# Changes to an antibody Fv against a predicted Chitinophaga nucleotidyltransferase

Target, a predicted nucleotidyltransferase from Chitinophaga (possibly one domain of it): MHTYLTDRLPAIREACLIHRIKTLYVFGSVVDGRFRPGESDIDMWVELKRMRKADQAPTLLQIWLSFQQILACEVDLLPKSAIRGVHFKRYLQLYQVKIFDAEDF

Starting Fv, numbered sequentially along each chain: VH: EVQLLESGGGLVQPGGSLRLSCAASGFTFSDIEMMWVRQAPGKGLEWVSSIIPPGDLTFYADTVKGRFTISRDNSKNTLYLQMNSLRAEDTAVYYCARAKYNFSSQFAYWGQGTLVTVSS VL: QSALTQPASVSGSPGQSITISCTGTSSDIGFTDDVSWYQQHPGKAPKLMIYDVSNRASGVSNRFSGSKSGNTASLTISGLQAEDEADYYCSSDSSNEKIVFGTGTKVTVL

Predicted complex (target, then binder):
Amino acid sequence: MHTYLTDRLPAIREACLIHRIKTLYVFGSVVDGRFRPGESDIDMWVELKRMRKADQAPTLLQIWLSFQQILACEVDLLPKSAIRGVHFKRYLQLYQVKIFDAEDF
Amino acid sequence: EVQLLESGGGLVQPGGSLRLSCAASGFTFSDIEMMWVRQAPGKGLEWVSSIIPPGDLTFYADTVKGRFTISRDNSKNTLYLQMNSLRAEDTAVYYCARAKYNFSSQFAYWGQGTLVTVSS
Amino acid sequence: QSALTQPASVSGSPGQSITISCTGTSSDIGFTDDVSWYQQHPGKAPKLMIYDVSNRASGVSNRFSGSKSGNTASLTISGLQAEDEADYYCSSDSSNEKIVFGTGTKVTVL
């Protein structure tokens, strides 16, 4: 995992507690050795704590805005429901890194 | 402009080996899934193999598994297909293809193909 | 690795609409929205026409449309033109990590 992200993890984890995140994972260039500061996006996927369906999209937007401010770069944030395709699931099994889990608190 | 150029096809005897190459340009090669698709003369398309960045995750059709190896050299923007233990039924035009977008199993860009003929 | 089933040929007159079916199973067409259609003229490489069931690839005429119901995908060509005469293939991802093409359909413009 690239030091650009590891240096900012405490702030990201604090935001996770505020925004009702159950689990947060990173993938893509930040974990597979291709990351270029100032050029690369940071790819994430998130599972939210249980909430009303109508609240999910607004919550994802607020998380995305918070993470873009903390990371000062483009963030691609996927909800769990967007994790589709067998090749992508196999990629995630190999490369994803969990950076937050609400059950650890 | 995305460009894909296959090479390395030719005539080979059954049981022989051949290595296909695909030179890629016009995109960041190291960031995207690449694939091989083949077409026997007068027949339909058959997916052969896929490789996902950075290069350690590969997939194969049952008909080639154990005999063919897909690989990539990101420093040379080149995709490879090592074909061993070739059989007559491997005779086909072999296409190099690039995914539509990352983690898409959909073939947005194709090379012109290279012919492999396996004959005694 | 069963191929997806397509009719061997479909024909129509200029200006008519035709539909090509692509039938699979719950393990491929019924499993995923990574369903795509390719046009291939003789002696040429295939060209992506439709991706993600119904999205037209860049530069593809709006005469081409795709849809899916259950285990069957469909490609519709409206306003049939001479240049649409080609072979057409569907393709799908599958639950067993393999990509599957259809058997192919020759479209003839009468």
């Amino acid at each position: 995992m690239h030091t650009y992200l590891t240096d900012r993890l405490p702030a990201i984890r604090e935001a996770c507690l505020i925004h009702r995140i159950k689990t947060l994972y990173v993938f893509g260039s930040v974990v597979d050795g291709r990351f270029r500061p100032g050029e690369s996006d940071i790819d994430m996927w998130v599972e939210l704590k249980r909430m009303r369906k109508a609240d999910q999209a607004p919550t994802l937007l607020q998380i995305w805005l918070s993470f873009q401010q903390i990371l000062a770069c483009e963030v691609d944030l996927l909800p769990k429901s967007a994790i589709r395709g067998v090749h992508f699931k196999r990629y995630l099994q190999l490369y994803q890194v969990k950076i937050f889990d609400a059950e650890d608190f | 402009e995305v460009q894909l150029l296959e090479s390395g096809g030719g005539l080979v005897q059954p049981g022989g080996s051949l290595r296909l190459s695909c030179a890629a340009s016009g995109f960041t090669f190291s960031d995207i899934e690449m694939m091989w698709v083949r077409q026997a003369p007068g027949k339909g398309l058959e997916w052969v193999s896929s490789i996902i960045p950075p290069g350690d995750l590969t997939f194969y059709a049952d008909t080639v598994k154990g005999r063919f190896t897909i690989s990539r050299d990101n420093s040379k923007n080149t995709l490879y297909l090592q074909m061993n233990s070739l059989r007559a039924e491997d005779t086909a035009v072999y296409y190099c293809a690039r995914a539509k977008y990352n983690f898409s199993s959909q073939f947005a860009y194709w090379g012109q193909g290279t012919l492999v003929t396996v004959s005694s | 690795q069963s191929a997806l089933t397509q009719p061997a040929s479909v024909s129509g007159s200029p200006g008519q609409s035709i539909t090509i079916s692509c039938t699979g199973t719950s393990s491929d067409i019924g499993f995923t929205d990574d369903v795509s259609w390719y046009q291939q003229h003789p002696g040429k490489a295939p060209k992506l026409m439709i991706y993600d069931v119904s999205n037209r690839a860049s530069g593809v005429s709006n005469r081409f449309s795709g849809s899916k119901s259950g285990n069957t995908a469909s490609l519709t060509i409206s306003g049939l033109q001479a240049e649409d005469e080609a072979d057409y293939y569907c393709s799908s991802d599958s639950s067993n990590e393999k990509i599957v093409f259809g058997t192919g359909t020759k479209v003839t413009v009468l």

Every structure and every verdict on binding here comes from computation, not measurement.

## Heavy-chain Pro54Ala

Q: The first candidate changes the starting baseline by heavy-chain Pro54Ala. This CDR-H2 proline rests against target Tyr95. Is that bad news for binding?

A: No, it is predicted to be good news, and it becomes the baseline. Ala54 only grazes target Arg34, and heavy-chain Ile52 loses contact with target His87. The contacts do not explain the gain, though removing the rigid proline may let the loop settle differently.

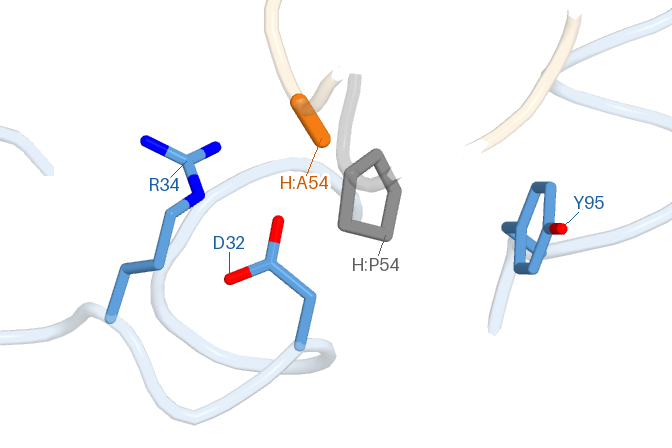
Heavy-chain Pro54Ala near target Asp32, Arg34 and Tyr95, with the old side chain gray, the new one orange and target residues blue. Dashes in these pictures mark polar contacts in a single prediction; only those that persist from model to model count as bonds in the text.

## Heavy-chain Glu33Gln + light-chain Asp33Glu

Q: Heavy-chain Glu33 in CDR-H1 hydrogen-bonds to and packs against target His87. Light-chain Asp33 in CDR-L1 makes a backbone hydrogen bond with target Arg84. How does Glu33Gln + Asp33Glu affect recognition?

A: Predicted recognition improves, and both changes are kept. The neutral glutamine retains the hydrogen bond, while the longer light-chain glutamate lies against Arg84. His87 also gains packing from heavy-chain Trp47 and a hydrogen bond from heavy-chain Ser105. A snugger histidine pocket may help, but neither change can be credited alone.

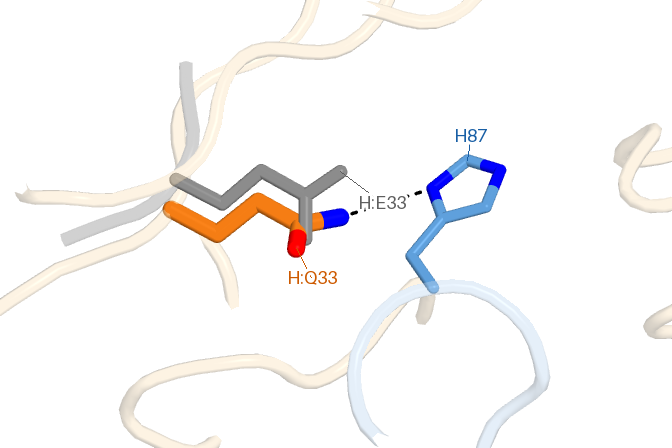
Heavy-chain Glu33Gln with target His87.

## Heavy-chain Phe103Ser

Q: Heavy-chain Phe103 in CDR-H3 packs against target Phe88 and Tyr91. How would you rate Phe103Ser?

A: Most likely beneficial, the prediction says, so it is carried forward. Ser103 still touches Phe88, hydrogen-bonds to the backbone of target Ala82, and pairs backbone to backbone with target Arg84 and Gly85. Heavy-chain Asn102 also reaches Phe88.

A small residue probably lets the two loops come close enough to pair. That appears to outweigh losing the hydrogen bonds from heavy-chain Asp56 to target Tyr95 and heavy-chain Ser105 to target His87, and a salt bridge from light-chain Asp34 to Arg84.

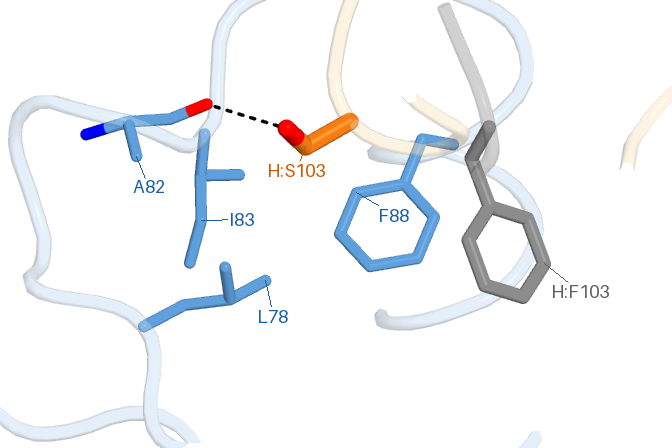
Heavy-chain Phe103Ser, with the old binder laid onto the new pose, near target Leu78, Ala82, Ile83 and Phe88.

## Light-chain Asp52Tyr

Q: Light-chain Asp52 in CDR-L2 packs against target Arg84 and forms a salt bridge with it. Is Asp52Tyr an upgrade over the baseline?

A: No, it is a predicted downgrade and is dropped. Tyrosine still lies against the arginine but has no negative charge, so the lost salt bridge is the likely cost.

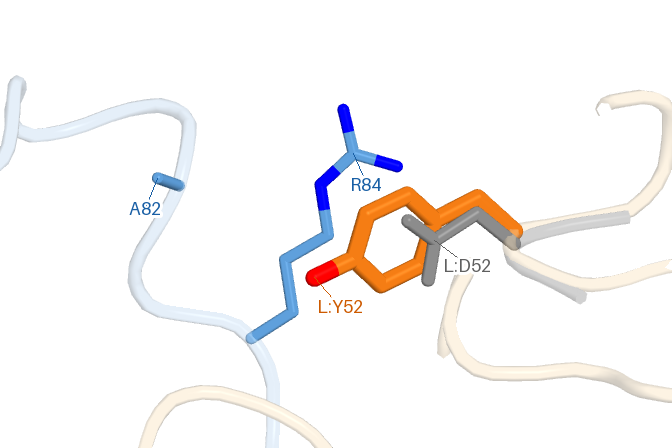
Light-chain Asp52Tyr with target Ala82 and Arg84.

## Light-chain Ser94Ile

Q: Light-chain Ser94 in CDR-L3 just brushes target Val86. Imagine a candidate differing from the baseline only by Ser94Ile. How would its affinity compare?

A: Predicted affinity is far lower, and the baseline stays. No reliable bound arrangement emerges, so there are no new contacts to read. A bulky, branched side chain may crowd this spot or distort the loop.

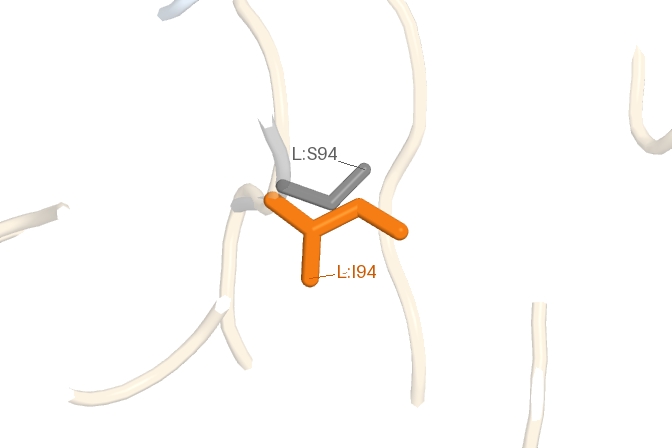
Light-chain Ser94Ile laid onto the earlier design's pose.

## Heavy-chain Phe59Thr

Q: Heavy-chain Phe59 in CDR-H2 lies against target His87 and Arg90. May I ask whether Phe59Thr is bad news for binding?

A: Yes, it is predicted to be very bad news and is discarded. The complex cannot be placed with confidence, so any reason is tentative. Threonine probably cannot replace the broad, flat face that a ring offers histidine and arginine.

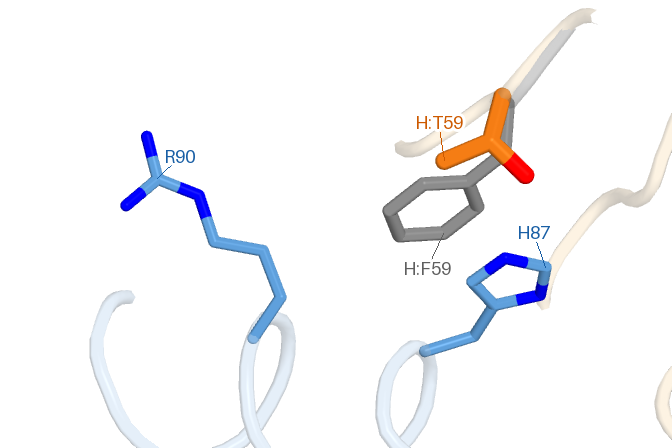
Heavy-chain Phe59Thr laid onto the earlier design's pose, with target His87 and Arg90.

## Heavy-chain Ile52Met

Q: Heavy-chain Ile52 in CDR-H2 now packs against target Tyr91. Could you help me understand what Ile52Met does to recognition?

A: Recognition improves in the prediction, making this the new baseline. Met52 touches target His87 and Phe88 as well as Tyr91. Its longer, flexible, unbranched side chain probably fits among the three rings better than isoleucine does.

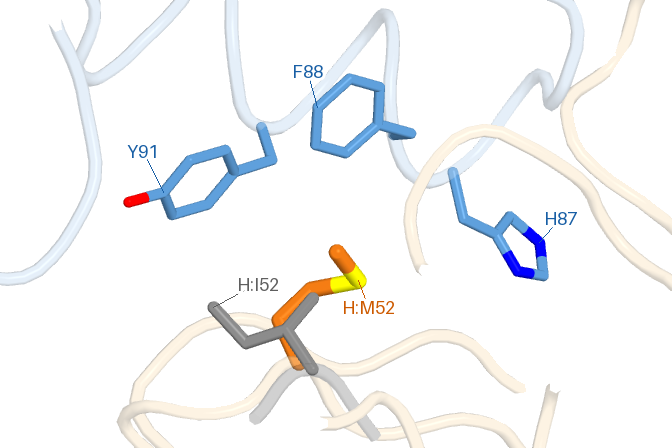
Heavy-chain Ile52Met with target His87, Phe88 and Tyr91.

## Heavy-chain Ser103Asp

Q: Heavy-chain Ser103 hydrogen-bonds to the backbone of target Ala82, Arg84 and Gly85, and touches target Phe88. How does Ser103Asp rate?

A: Most likely harmful, by prediction, so serine stays. Asp103 holds no stable contact with the target. New hydrogen bonds from heavy-chain Gln33 to target His87 and from light-chain Asp34 to the Gly85 backbone do not compensate. This spot seems to need a small hydrogen-bond donor, which neither aspartate nor phenylalanine offers in its side chain.

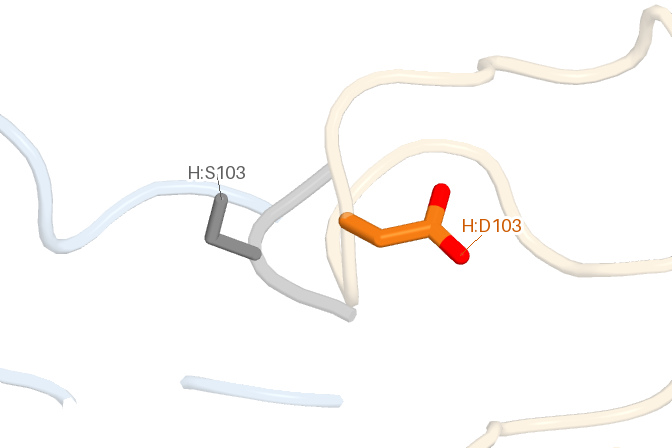
Heavy-chain Ser103Asp, with the old binder laid onto the new pose.

## Heavy-chain Ser104Asp + light-chain Ser94Asn

Q: Heavy-chain Ser104 in CDR-H3 skims target Gly85, and light-chain Ser94 skims target Val86. Is Ser104Asp + Ser94Asn an upgrade?

A: No, the pair is a computed downgrade and is set aside. Both new residues make the same faint contacts as before. That leaves the loss unexplained, and it cannot be assigned to either change.

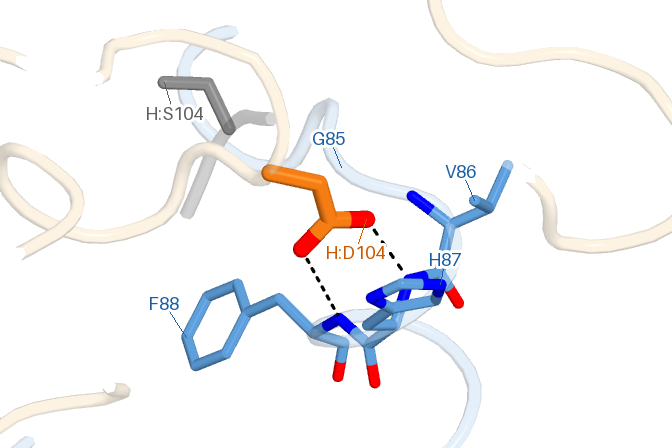
Heavy-chain Ser104Asp near target Gly85, Val86, His87 and Phe88.

## Light-chain Asp93Glu

Q: Light-chain Asp93 in CDR-L3 packs against target Val86 and hydrogen-bonds to its backbone. With only Asp93Glu changed, how would affinity compare?

A: Expected affinity is lower, so aspartate remains. Glu93 keeps both contacts and adds packing against target Gly85. However, heavy-chain Ser103 loses its bonds to target Ala82 and Arg84, and light-chain Asp52 no longer packs against Arg84. The extra methylene may nudge the target loop away from these partners.

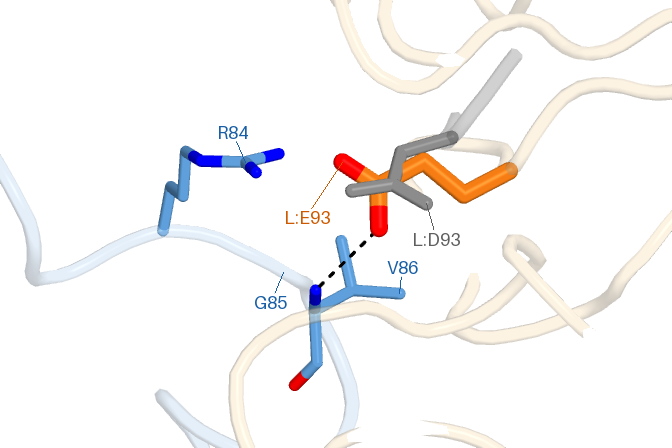
Light-chain Asp93Glu with target Arg84, Gly85 and Val86.

## Heavy-chain Ser104Gly

Q: Heavy-chain Ser104 has only a glancing contact with target Gly85. Is Ser104Gly bad news for binding?

A: No, it is predicted to be neither good nor bad, and the baseline stands. Glycine brushes Gly85 just as serine does, which suggests that the hydroxyl contributes little.

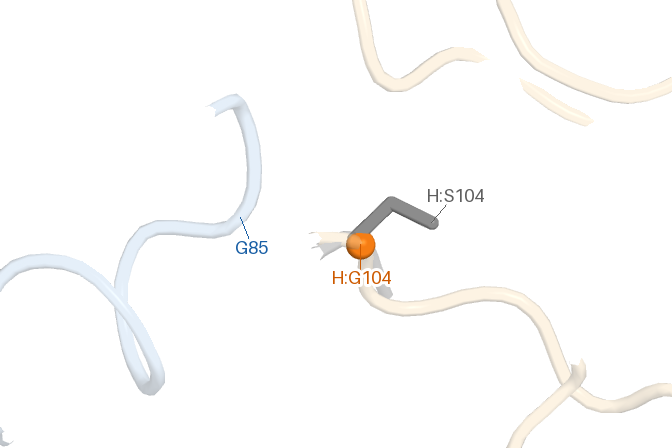
Heavy-chain Ser104Gly with target Gly85.

## Heavy-chain Ser104Pro

Q: The same heavy-chain serine, at the edge of target Gly85, now becomes proline. What does Ser104Pro do to recognition?

A: Modelled recognition suffers, and the change is dropped. Pro104 packs against target Arg84, heavy-chain Tyr101 reaches target Phe27 and Phe88, and heavy-chain Gln33 bonds to target His87. But heavy-chain Asn102 leaves Phe88, and heavy-chain Ser103 loses its bonds to target Ala82 and Arg84. Proline's constrained backbone probably bends CDR-H3 out of its pairing shape.

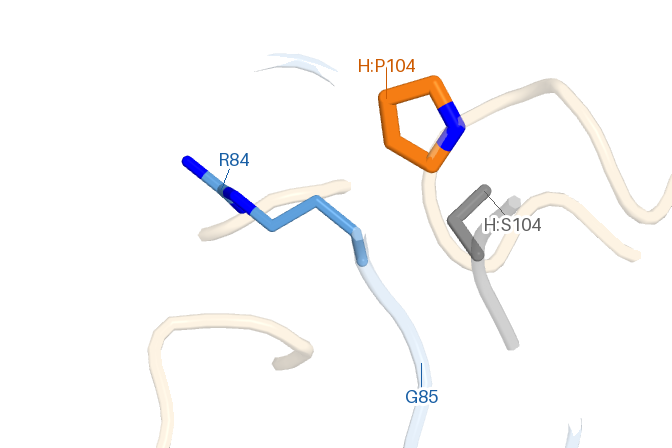
Heavy-chain Ser104Pro with target Arg84 and Gly85.

## Heavy-chain Phe59Asn

Q: Heavy-chain Phe59 still packs against target His87 and Arg90. How would you rate Phe59Asn?

A: Most likely very harmful, according to the prediction, so phenylalanine stays. Asn59 touches His87 but not Arg90, and heavy-chain Leu57 loses contact with target Leu94. As with threonine, a small polar side chain seems unable to do the ring's work.

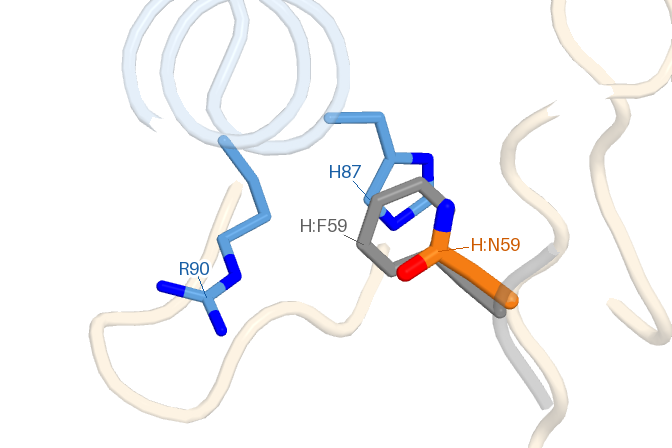
Heavy-chain Phe59Asn with target His87 and Arg90.

## Heavy-chain Ser30Gly

Q: Heavy-chain Ser30 in CDR-H1 makes no lasting contact with the target. Is Ser30Gly an upgrade?

A: No, it is a predicted sideways move and is not adopted. Glycine makes no lasting contact either, so the position probably matters little to the interface.

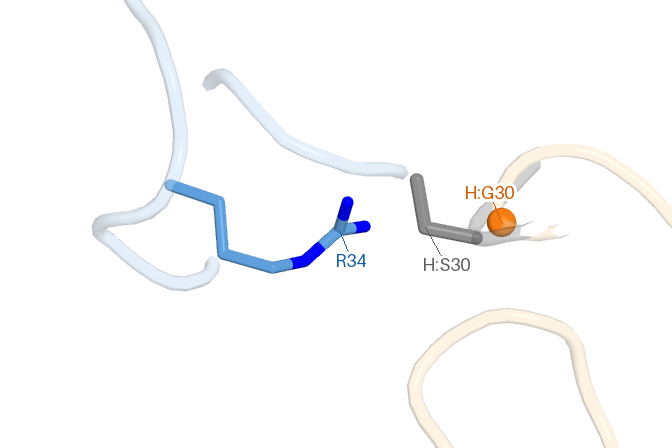
Heavy-chain Ser30Gly with target Arg34.

## Heavy-chain Asp56Met + Asn102Leu

Q: Heavy-chain Asp56 in CDR-H2 rests on target Tyr95, and heavy-chain Asn102 in CDR-H3 on target Phe88. How would affinity compare with Asp56Met + Asn102Leu?

A: Computed affinity is lower, and neither change is kept. Met56 hardly reaches Tyr95, while Leu102 stays on Phe88. Heavy-chain Gln33 gains a hydrogen bond to target His87, and light-chain Glu33 gains packing against target Arg84. Weaker Tyr95 contact may contribute to the loss, but the two changes cannot be separated.

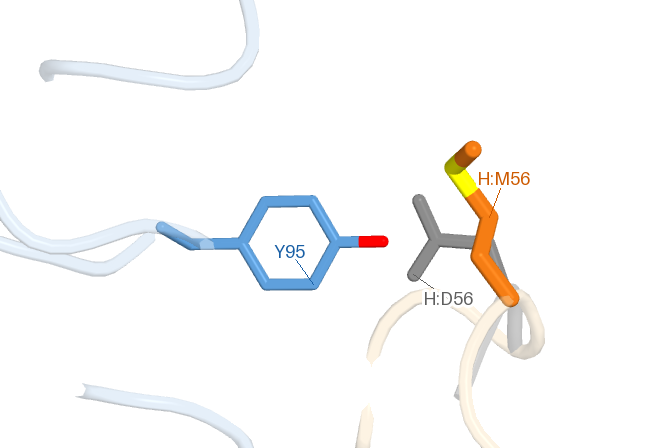
Heavy-chain Asp56Met with target Tyr95.

## Light-chain Thr32Asp

Q: Light-chain Thr32 in CDR-L1 lightly touches target Arg84. Would Thr32Asp be bad news for binding?

A: No, neither good nor bad in the prediction, so the baseline is unchanged. Asp32 also only grazes Arg84 and forms no salt bridge. A nearby negative charge seems to add little unless it is placed to pair.

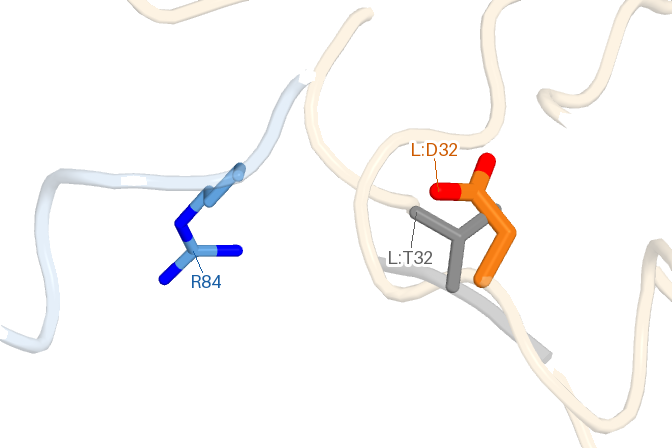
Light-chain Thr32Asp with target Arg84.

## The best design and what the target wants

The best design is the baseline reached with Ile52Met. It carries heavy-chain Glu33Gln + Ile52Met + Pro54Ala + Phe103Ser and light-chain Asp33Glu. Its interface is modelled with confidence, and its predicted binding is far better than the starting design's.

Its sequence: VH: EVQLLESGGGLVQPGGSLRLSCAASGFTFSDIQMMWVRQAPGKGLEWVSSIMPAGDLTFYADTVKGRFTISRDNSKNTLYLQMNSLRAEDTAVYYCARAKYNSSSQFAYWGQGTLVTVSS VL: QSALTQPASVSGSPGQSITISCTGTSSDIGFTEDVSWYQQHPGKAPKLMIYDVSNRASGVSNRFSGSKSGNTASLTISGLQAEDEADYYCSSDSSNEKIVFGTGTKVTVL

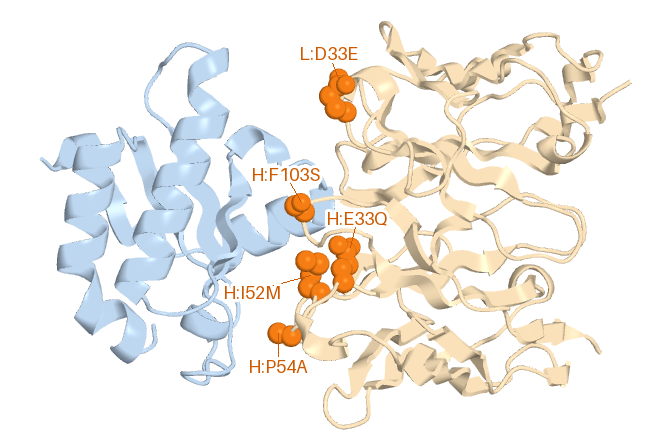
The whole final complex, with the target pale blue, the binder pale orange and side chains that differ from the start as orange spheres.

Along the target loop, around Ala82 to Val86, the predictions favor closely fitted polar contacts. They prefer a small serine at heavy-chain 103 for bonding to the target backbone, an acid at light-chain 52 for target Arg84, and the short aspartate at light-chain 93 for the Val86 backbone. Light-chain Phe31 also packs against Val86.

On the adjoining helical surface, they favor broad nonpolar packing: an aromatic ring at heavy-chain 59 against target His87 and Arg90, and a flexible methionine at heavy-chain 52 among target His87, Phe88 and Tyr91. Heavy-chain Leu57 covers target Arg90, Tyr91 and Leu94. Heavy-chain Trp47 and Ser50 and light-chain Glu97 and Ile99 complete the pocket around His87, though these five residues were never varied.

The predictions disfavor small polar residues at heavy-chain 59, bulk or negative charge at heavy-chain 103, proline at heavy-chain 104, isoleucine at light-chain 94, a longer acid at light-chain 93, and tyrosine in place of the charge at light-chain 52. Above all, they favor preserving the ring at heavy-chain 59 and the backbone pairing of CDR-H3 over adding contacts elsewhere.